Scientist: The binder covers a surface of a Hymenobacter GIY-YIG nuclease family protein made of strand residues and neighboring helices and loops.

The target sequence is: MPTTNTPACAPRGVGRAAWVAQQKGRKATLYVVRLTGNGETFYKVGITFCFSSRFTRLSLPYALRTFARFSSYNAGQVWDLEKRLHTALAAQTYQPLLPFAGHTECFTDAAAILALLPKQTFILKHVTQDGTANSN

The starting minibinder is: DEDRREAYANLAELIDAIKQLEERGGPPELVEQLQDVARELGRALKGAKPSEFRDYARLIDDIVDAVYYENFQVILKKRASQ

Folding the sequences together gives this model.
Amino acid sequence: MPTTNTPACAPRGVGRAAWVAQQKGRKATLYVVRLTGNGETFYKVGITFCFSSRFTRLSLPYALRTFARFSSYNAGQVWDLEKRLHTALAAQTYQPLLPFAGHTECFTDAAAILALLPKQTFILKHVTQDGTANSN
Amino acid sequence: DEDRREAYANLAELIDAIKQLEERGGPPELVEQLQDVARELGRALKGAKPSEFRDYARLIDDIVDAVYYENFQVILKKRASQ
């Protein structure tokens, strides 16, 4: 996926099958970002195949900082997780005062979002013990 | 060019993820080790051939995932102690 999700002004959900078909062997990432500004602090959940470029050209009225990520090469799993999060947290949604694309996917309780994320394998200790070059 | 940009963007994300871990009171020894890893990656990117940036971008992205998961563990531990 060379581009970000839907355009800023287009209310559009991609179906599960279309999302999976666009993977092209890439790692799918569910991200949780903290948005601050205009006296507001809140969190947005989204999914992408292009995390590093997802935020480089955004013109949002809030400052962004990555708060959490969950990644998998099973793109369907990532799509399902986002849907489950939106369903589980529907009563806790937050409406930002300033408009932007994805404003309906925001929440105020970061801990509630994190409680629903699957456990990932903790591989970091293997890397740090052997240094950066040990990637086998 | 796009792979190089991605690798450096992932490194910046790694540095921020480590800073967040430190801010949350993550294990000091782990934070220090991760800071060393980030410095080594910075040096590696400076010397990398164009053909190596895609592999570096992927490696750094995986490390970022692991560091955010460590941040997550610190948050959960604090909630359990309350």

How does it sit there?

Colleague: Helix 1 lies against target F51, R65 and T66, while helix 3 runs past target K27, R69, L114 and Q120. Every structure and binding change here is a computed prediction, unconfirmed by measurement. Each design makes swaps in the incumbent, the best binder so far, and is compared with it.

Scientist: What does E13G/Q20W/L59R/A66L do?

Colleague: It is predicted to impair binding. Glycine gives up E13's contact with target F51 and hydrogen bond to target T66. W20 rests against target R34, R65 and F67 but lacks Q20's hydrogen bond to the T66 backbone. Binder L66 loses target L124, R59 finds no partner, and the binder shifts. The lost hydrogen bonds may matter, though no swap is isolated.

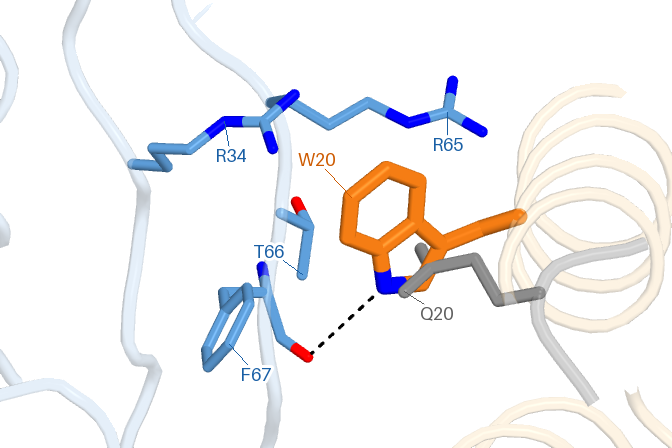
Q20W near target R34, R65, T66 and F67, with the old side chain gray, the new one orange and target residues blue. Each close-up shows one of several predicted models, with close polar atoms joined by dashes; the discussion ignores those that don't recur across predictions.

Scientist: And E52Q?

Colleague: Predicted binding is essentially unchanged. Neither side chain at this helix 3 position holds on to the target, so the starting design stays.

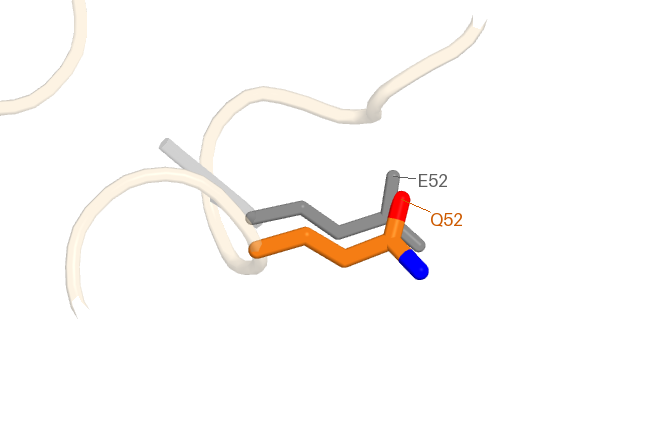
E52Q, with no target residue near enough to draw.

Scientist: What about E13K/Y69W?

Colleague: The pair is predicted to impair binding severely, and no reliable complex emerges. Lysine reverses the charge beside target F51 and T66. Tryptophan replaces a tyrosine that lay against target K119 and Q120 and hydrogen-bonded to the Q120 backbone. Either could be responsible.

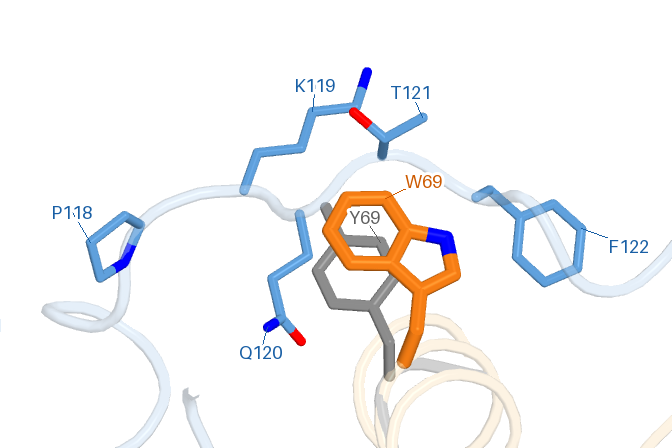
Y69W laid onto the earlier pose, beside target K119, Q120 and F122.

Scientist: How does L59Q fare by itself?

Colleague: It is predicted to improve binding and becomes the incumbent. Leucine only grazed target S135, and glutamine has no lasting partner, so contacts don't explain the gain.

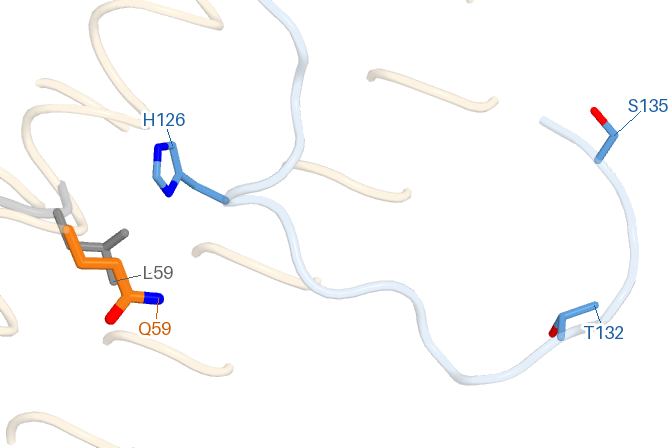
L59Q near target H126, T132 and S135.

Scientist: What happens with A66Y?

Colleague: That swap is predicted to impair binding. Alanine touched target L124, and tyrosine adds target F122 and V127. However, binder V37 loses V127 and binder E70 loses L124. The large ring may win its contacts by displacing its neighbors.

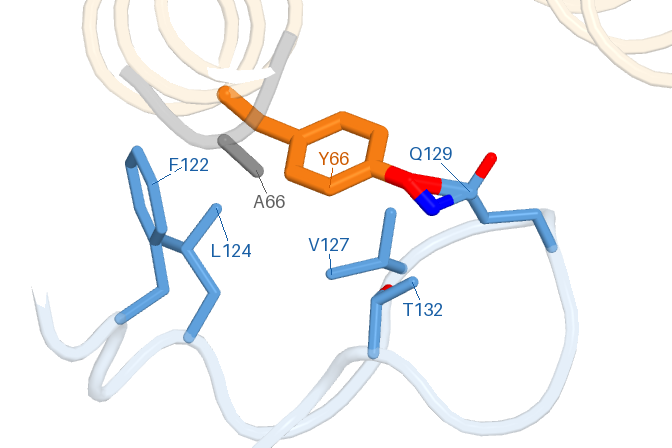
A66Y beside target F122, L124 and V127.

Scientist: And E23Q/Q59F/Y69F/I75V?

Colleague: Together they are predicted to impair binding heavily, leaving no trustworthy placement. Glutamine removes the charge behind E23's salt bridge to target R65. Phenylalanine lacks Y69's hydroxyl, its likely link to the target Q120 backbone. Valine shortens the side chain touching target L114, and F59 adds a hydrophobic ring. The blame can't be divided.

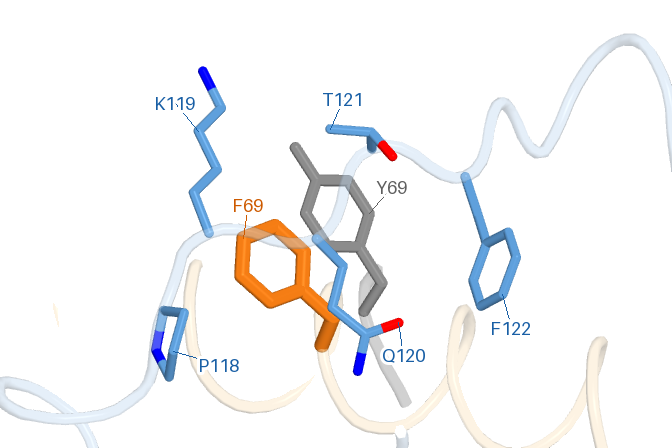
Y69F beside target K119, Q120 and F122.

Scientist: What comes of L41F/I63T/Y69E/R79V?

Colleague: This design is predicted to impair binding. F41 reaches target A133 and T63 meets target V127, but binder V37 loses V127. E69 only brushes target K119 and Q120, without tyrosine's hydrogen bond, and V79 drops the contact with target A111. The losses along helix 3 may outweigh the additions.

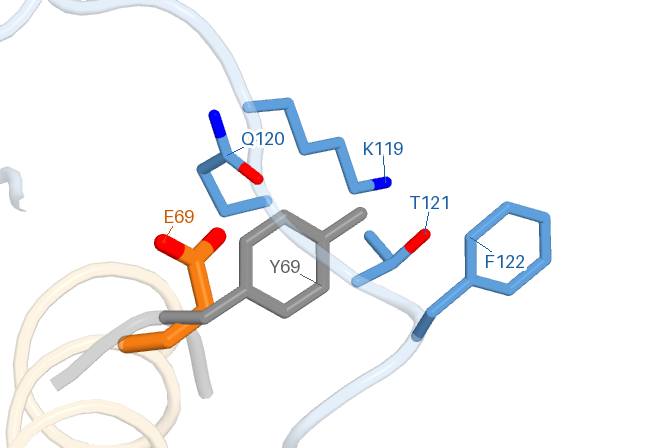
Y69E near target K119, Q120 and F122.

Scientist: What about Y68H/Y69E?

Colleague: These swaps are predicted to improve binding, and both carry forward. Histidine keeps tyrosine's contacts with target T66 and R69. Binder E69 touches target Q120 but gives up the hydrogen bond and target F122. Binder D16 gains contact with target R65, while binder D61 loses a backbone hydrogen bond to target R69. Smaller polar residues may suit this polar stretch, but neither swap can take the credit alone.

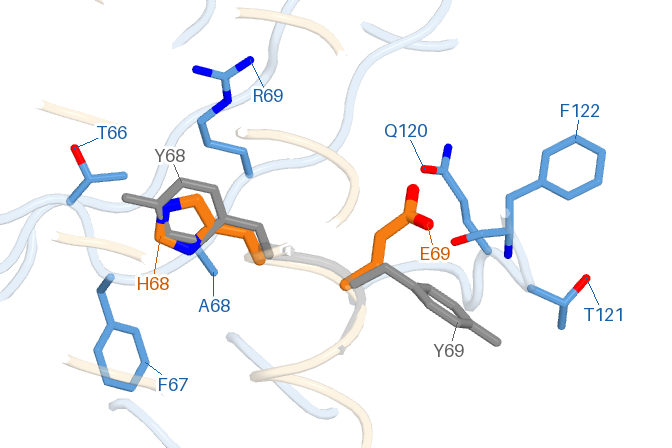
Y68H/Y69E beside target T66, R69, Q120 and F122.

Scientist: How about E6D/Q20L/E23Y/I75F?

Colleague: It is predicted to impair binding greatly. Leucine loses Q20's hydrogen bond to the target T66 backbone, tyrosine loses E23's salt bridge to target R65, and binder D16 no longer rests against R65. D6 still only skims target S52, and F75 retains target L114. Dismantling the polar contacts around R65 is the likeliest cause.

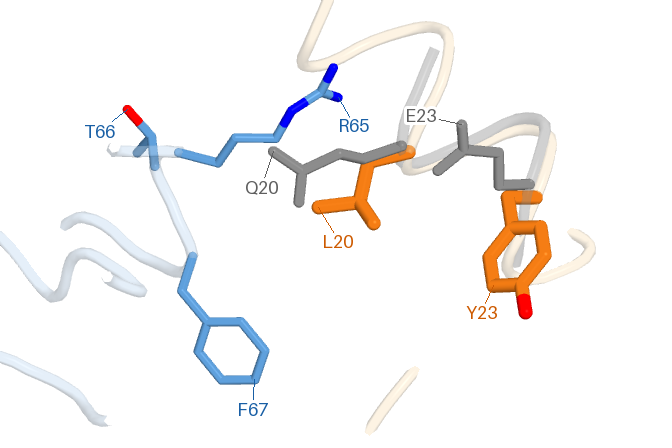
Q20L/E23Y near target R65, T66 and F67.

Scientist: And H68L alone?

Colleague: It is predicted to impair binding sharply. Leucine still touches target T66 and R69, binder L30 gains target T128, and D61's backbone hydrogen bond returns, so the contacts don't account for the drop. Histidine and tyrosine both offer a flat ring with a polar group, which this site may prefer.

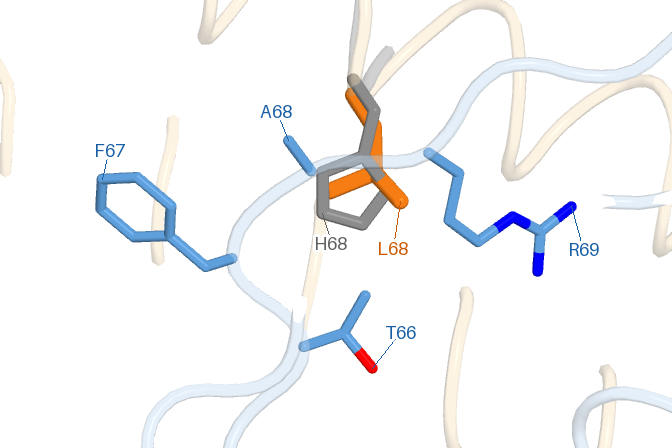
H68L beside target T66, F67, A68 and R69.

Scientist: What does D55S do?

Colleague: It makes no appreciable difference to predicted binding and isn't kept. Neither residue engages the target steadily from this spot on helix 3.

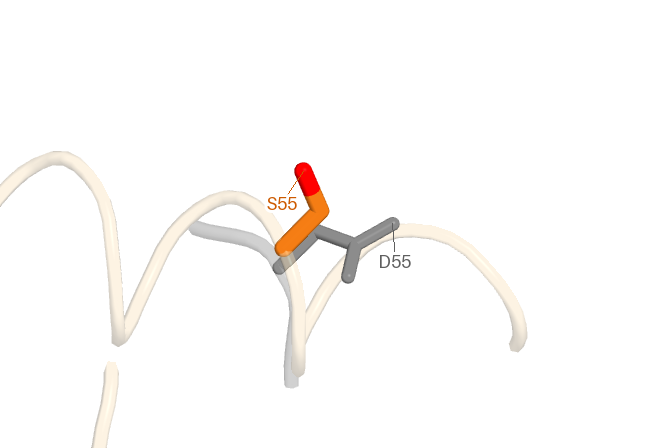
D55S, with no target residue close enough to show.

Scientist: And E40A, on helix 2?

Colleague: Binding is predicted to stay about level, so the incumbent stands. The glutamate had no stable target partner, and alanine finds none.

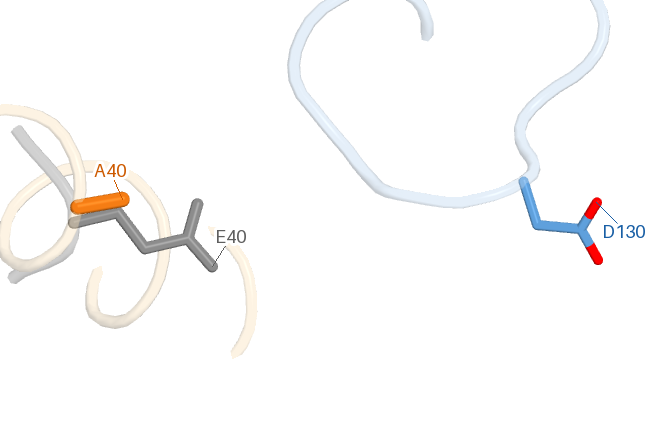
E40A near target D130.

Scientist: What about K19R/R24M/D65E/R79M?

Colleague: That set is predicted to impair binding drastically, with no dependable binding position. Binder K19 and R24 were marginal contacts. Binder D65, though, formed salt bridges with target K27 and R69 and a hydrogen bond with target S71, and the longer glutamate might upset that geometry. Binder R79 hydrogen-bonded to the target A111 backbone, which methionine's side chain is poorly suited to do.

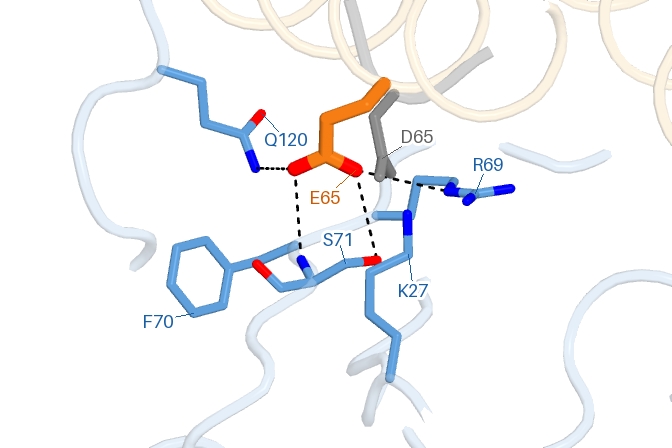
D65E among target K27, R69 and S71.

Scientist: How does R5Q/E23V turn out?

Colleague: It is predicted to impair binding by a wide margin. Glutamine removes a positive charge near target R57, which ought to ease repulsion, but valine abolishes the salt bridge to target R65. I suspect the latter, although E23 has changed only alongside other residues.

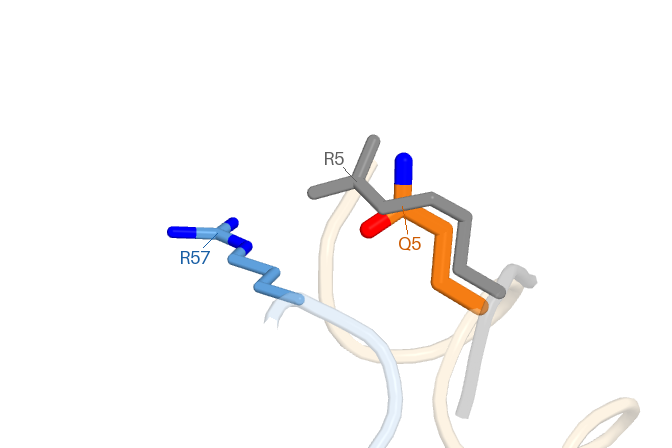
R5Q near target R57.

Scientist: And E6D/L34I/D61G/F72W?

Colleague: The combination is predicted to impair binding badly. Glycine keeps no salt bridge to target K27 or R69, and binder I34 loosens the contact with target T128. The binder shifts, with W72 touching target A68, L114 and L117 where phenylalanine touched L114 and K119. D6 gains a hydrogen bond to target S52, but such additions apparently can't offset the lost charge pairing.

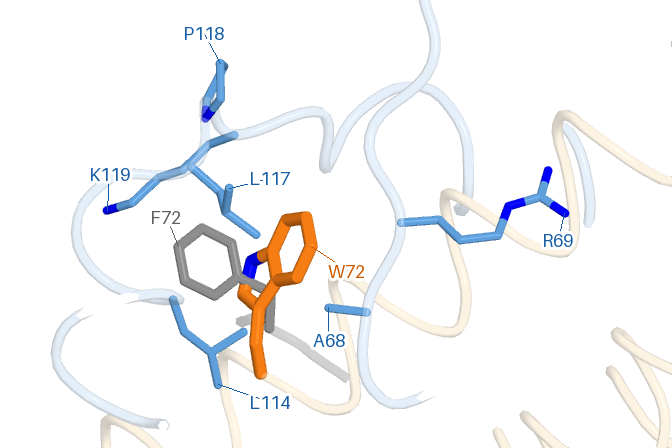
F72W near target A68, L114, L117 and K119.

Scientist: What about A9V/E52Q/D55S/F72K?

Colleague: This design is predicted to improve binding greatly, and all its swaps enter the incumbent. Valine settles against target S52, which alanine only grazed. K72 lies along target L114 and L117 and hydrogen-bonds to the backbone of L117 and P118, as phenylalanine's ring cannot. Binder E6 also gains target S52, and binder I75 gains target F67. E52Q and D55S were neutral alone, so V9 and K72 are the likelier contributors.

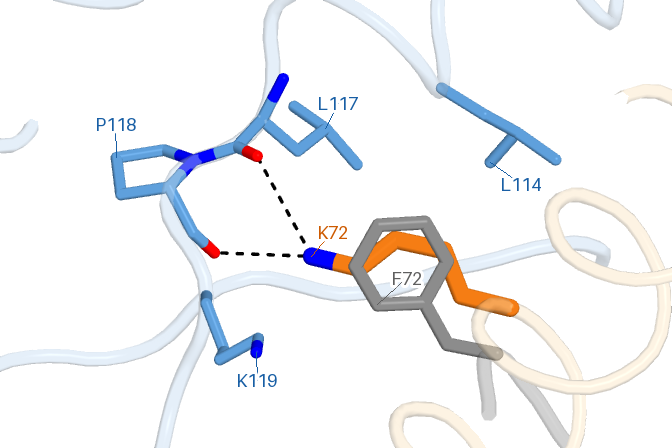
F72K beside target L114, L117, P118 and K119.

Scientist: And K72Y from there?

Colleague: It is predicted to impair binding strongly. Tyrosine keeps target L114 and the L117 backbone hydrogen bond but loses the one to P118. The binder moves, and its D65 loses target F122. This isolates lysine's value here, probably as a flexible chain whose amine can reach the loop's carbonyls.

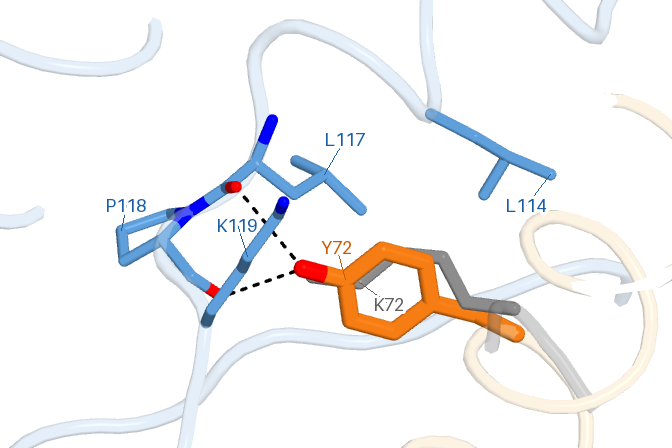
K72Y beside target L114, L117, P118 and K119.

Scientist: What does E13T/D65Y give?

Colleague: It is predicted to impair binding severely. Threonine leaves target F51 and T66 for target R34. Tyrosine abandons target K27, R69 and S71 for target I123 and K125. The binder shifts, and its D61 also loses the salt bridge to K27. Removing acidic anchors from both helices plausibly unseats it.

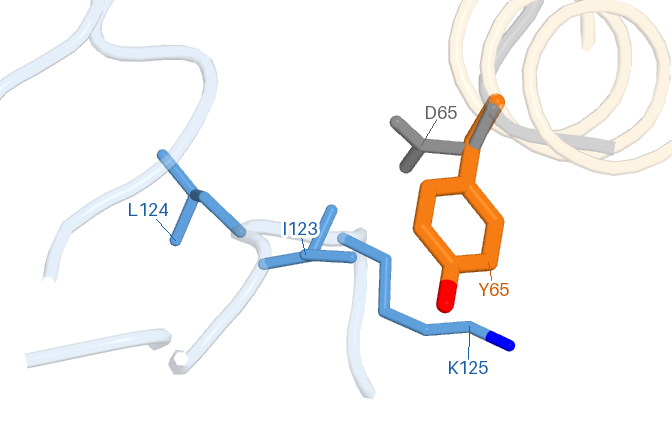
D65Y near target I123, L124 and K125, with the old binder laid onto the new pose.

Scientist: Which design is best overall?

Colleague: The one carrying A9V/E52Q/D55S/L59Q/Y68H/Y69E/F72K. It is predicted to bind far better than the start, with a confidently modelled interface.

Its sequence is: DEDRREAYVNLAELIDAIKQLEERGGPPELVEQLQDVARELGRALKGAKPSQFRSYARQIDDIVDAVHEENKQVILKKRASQ

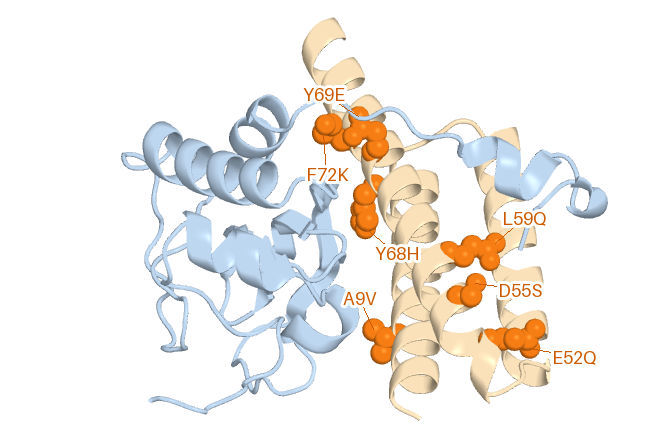
The final complex, target pale blue and binder pale orange, with side chains that differ from the start as orange spheres.

Scientist: So what does this target want from a binder?

Colleague: The predictions favor acids facing its basic residues: binder D16 and E23 at target R65, binder D61 and D65 at target K27 and R69, and binder D62 at K27. They also favor hydrogen bonds from binder E13 and Q20 to target T66. Much of that evidence comes from combined swaps.

Single swaps support histidine over leucine at binder position 68, lysine over tyrosine at 72, alanine over tyrosine at 66, and glutamine over leucine at 59. In the best model, binder V9 meets target S52, binder E69 meets the target Q120 backbone, and binder I75 covers target F67 and L114. Binder positions 40, 52 and 55 look tolerant. Avoid stripping the acidic anchors or trading polar contacts for hydrophobic bulk, since touching more of this target does not by itself improve predicted binding.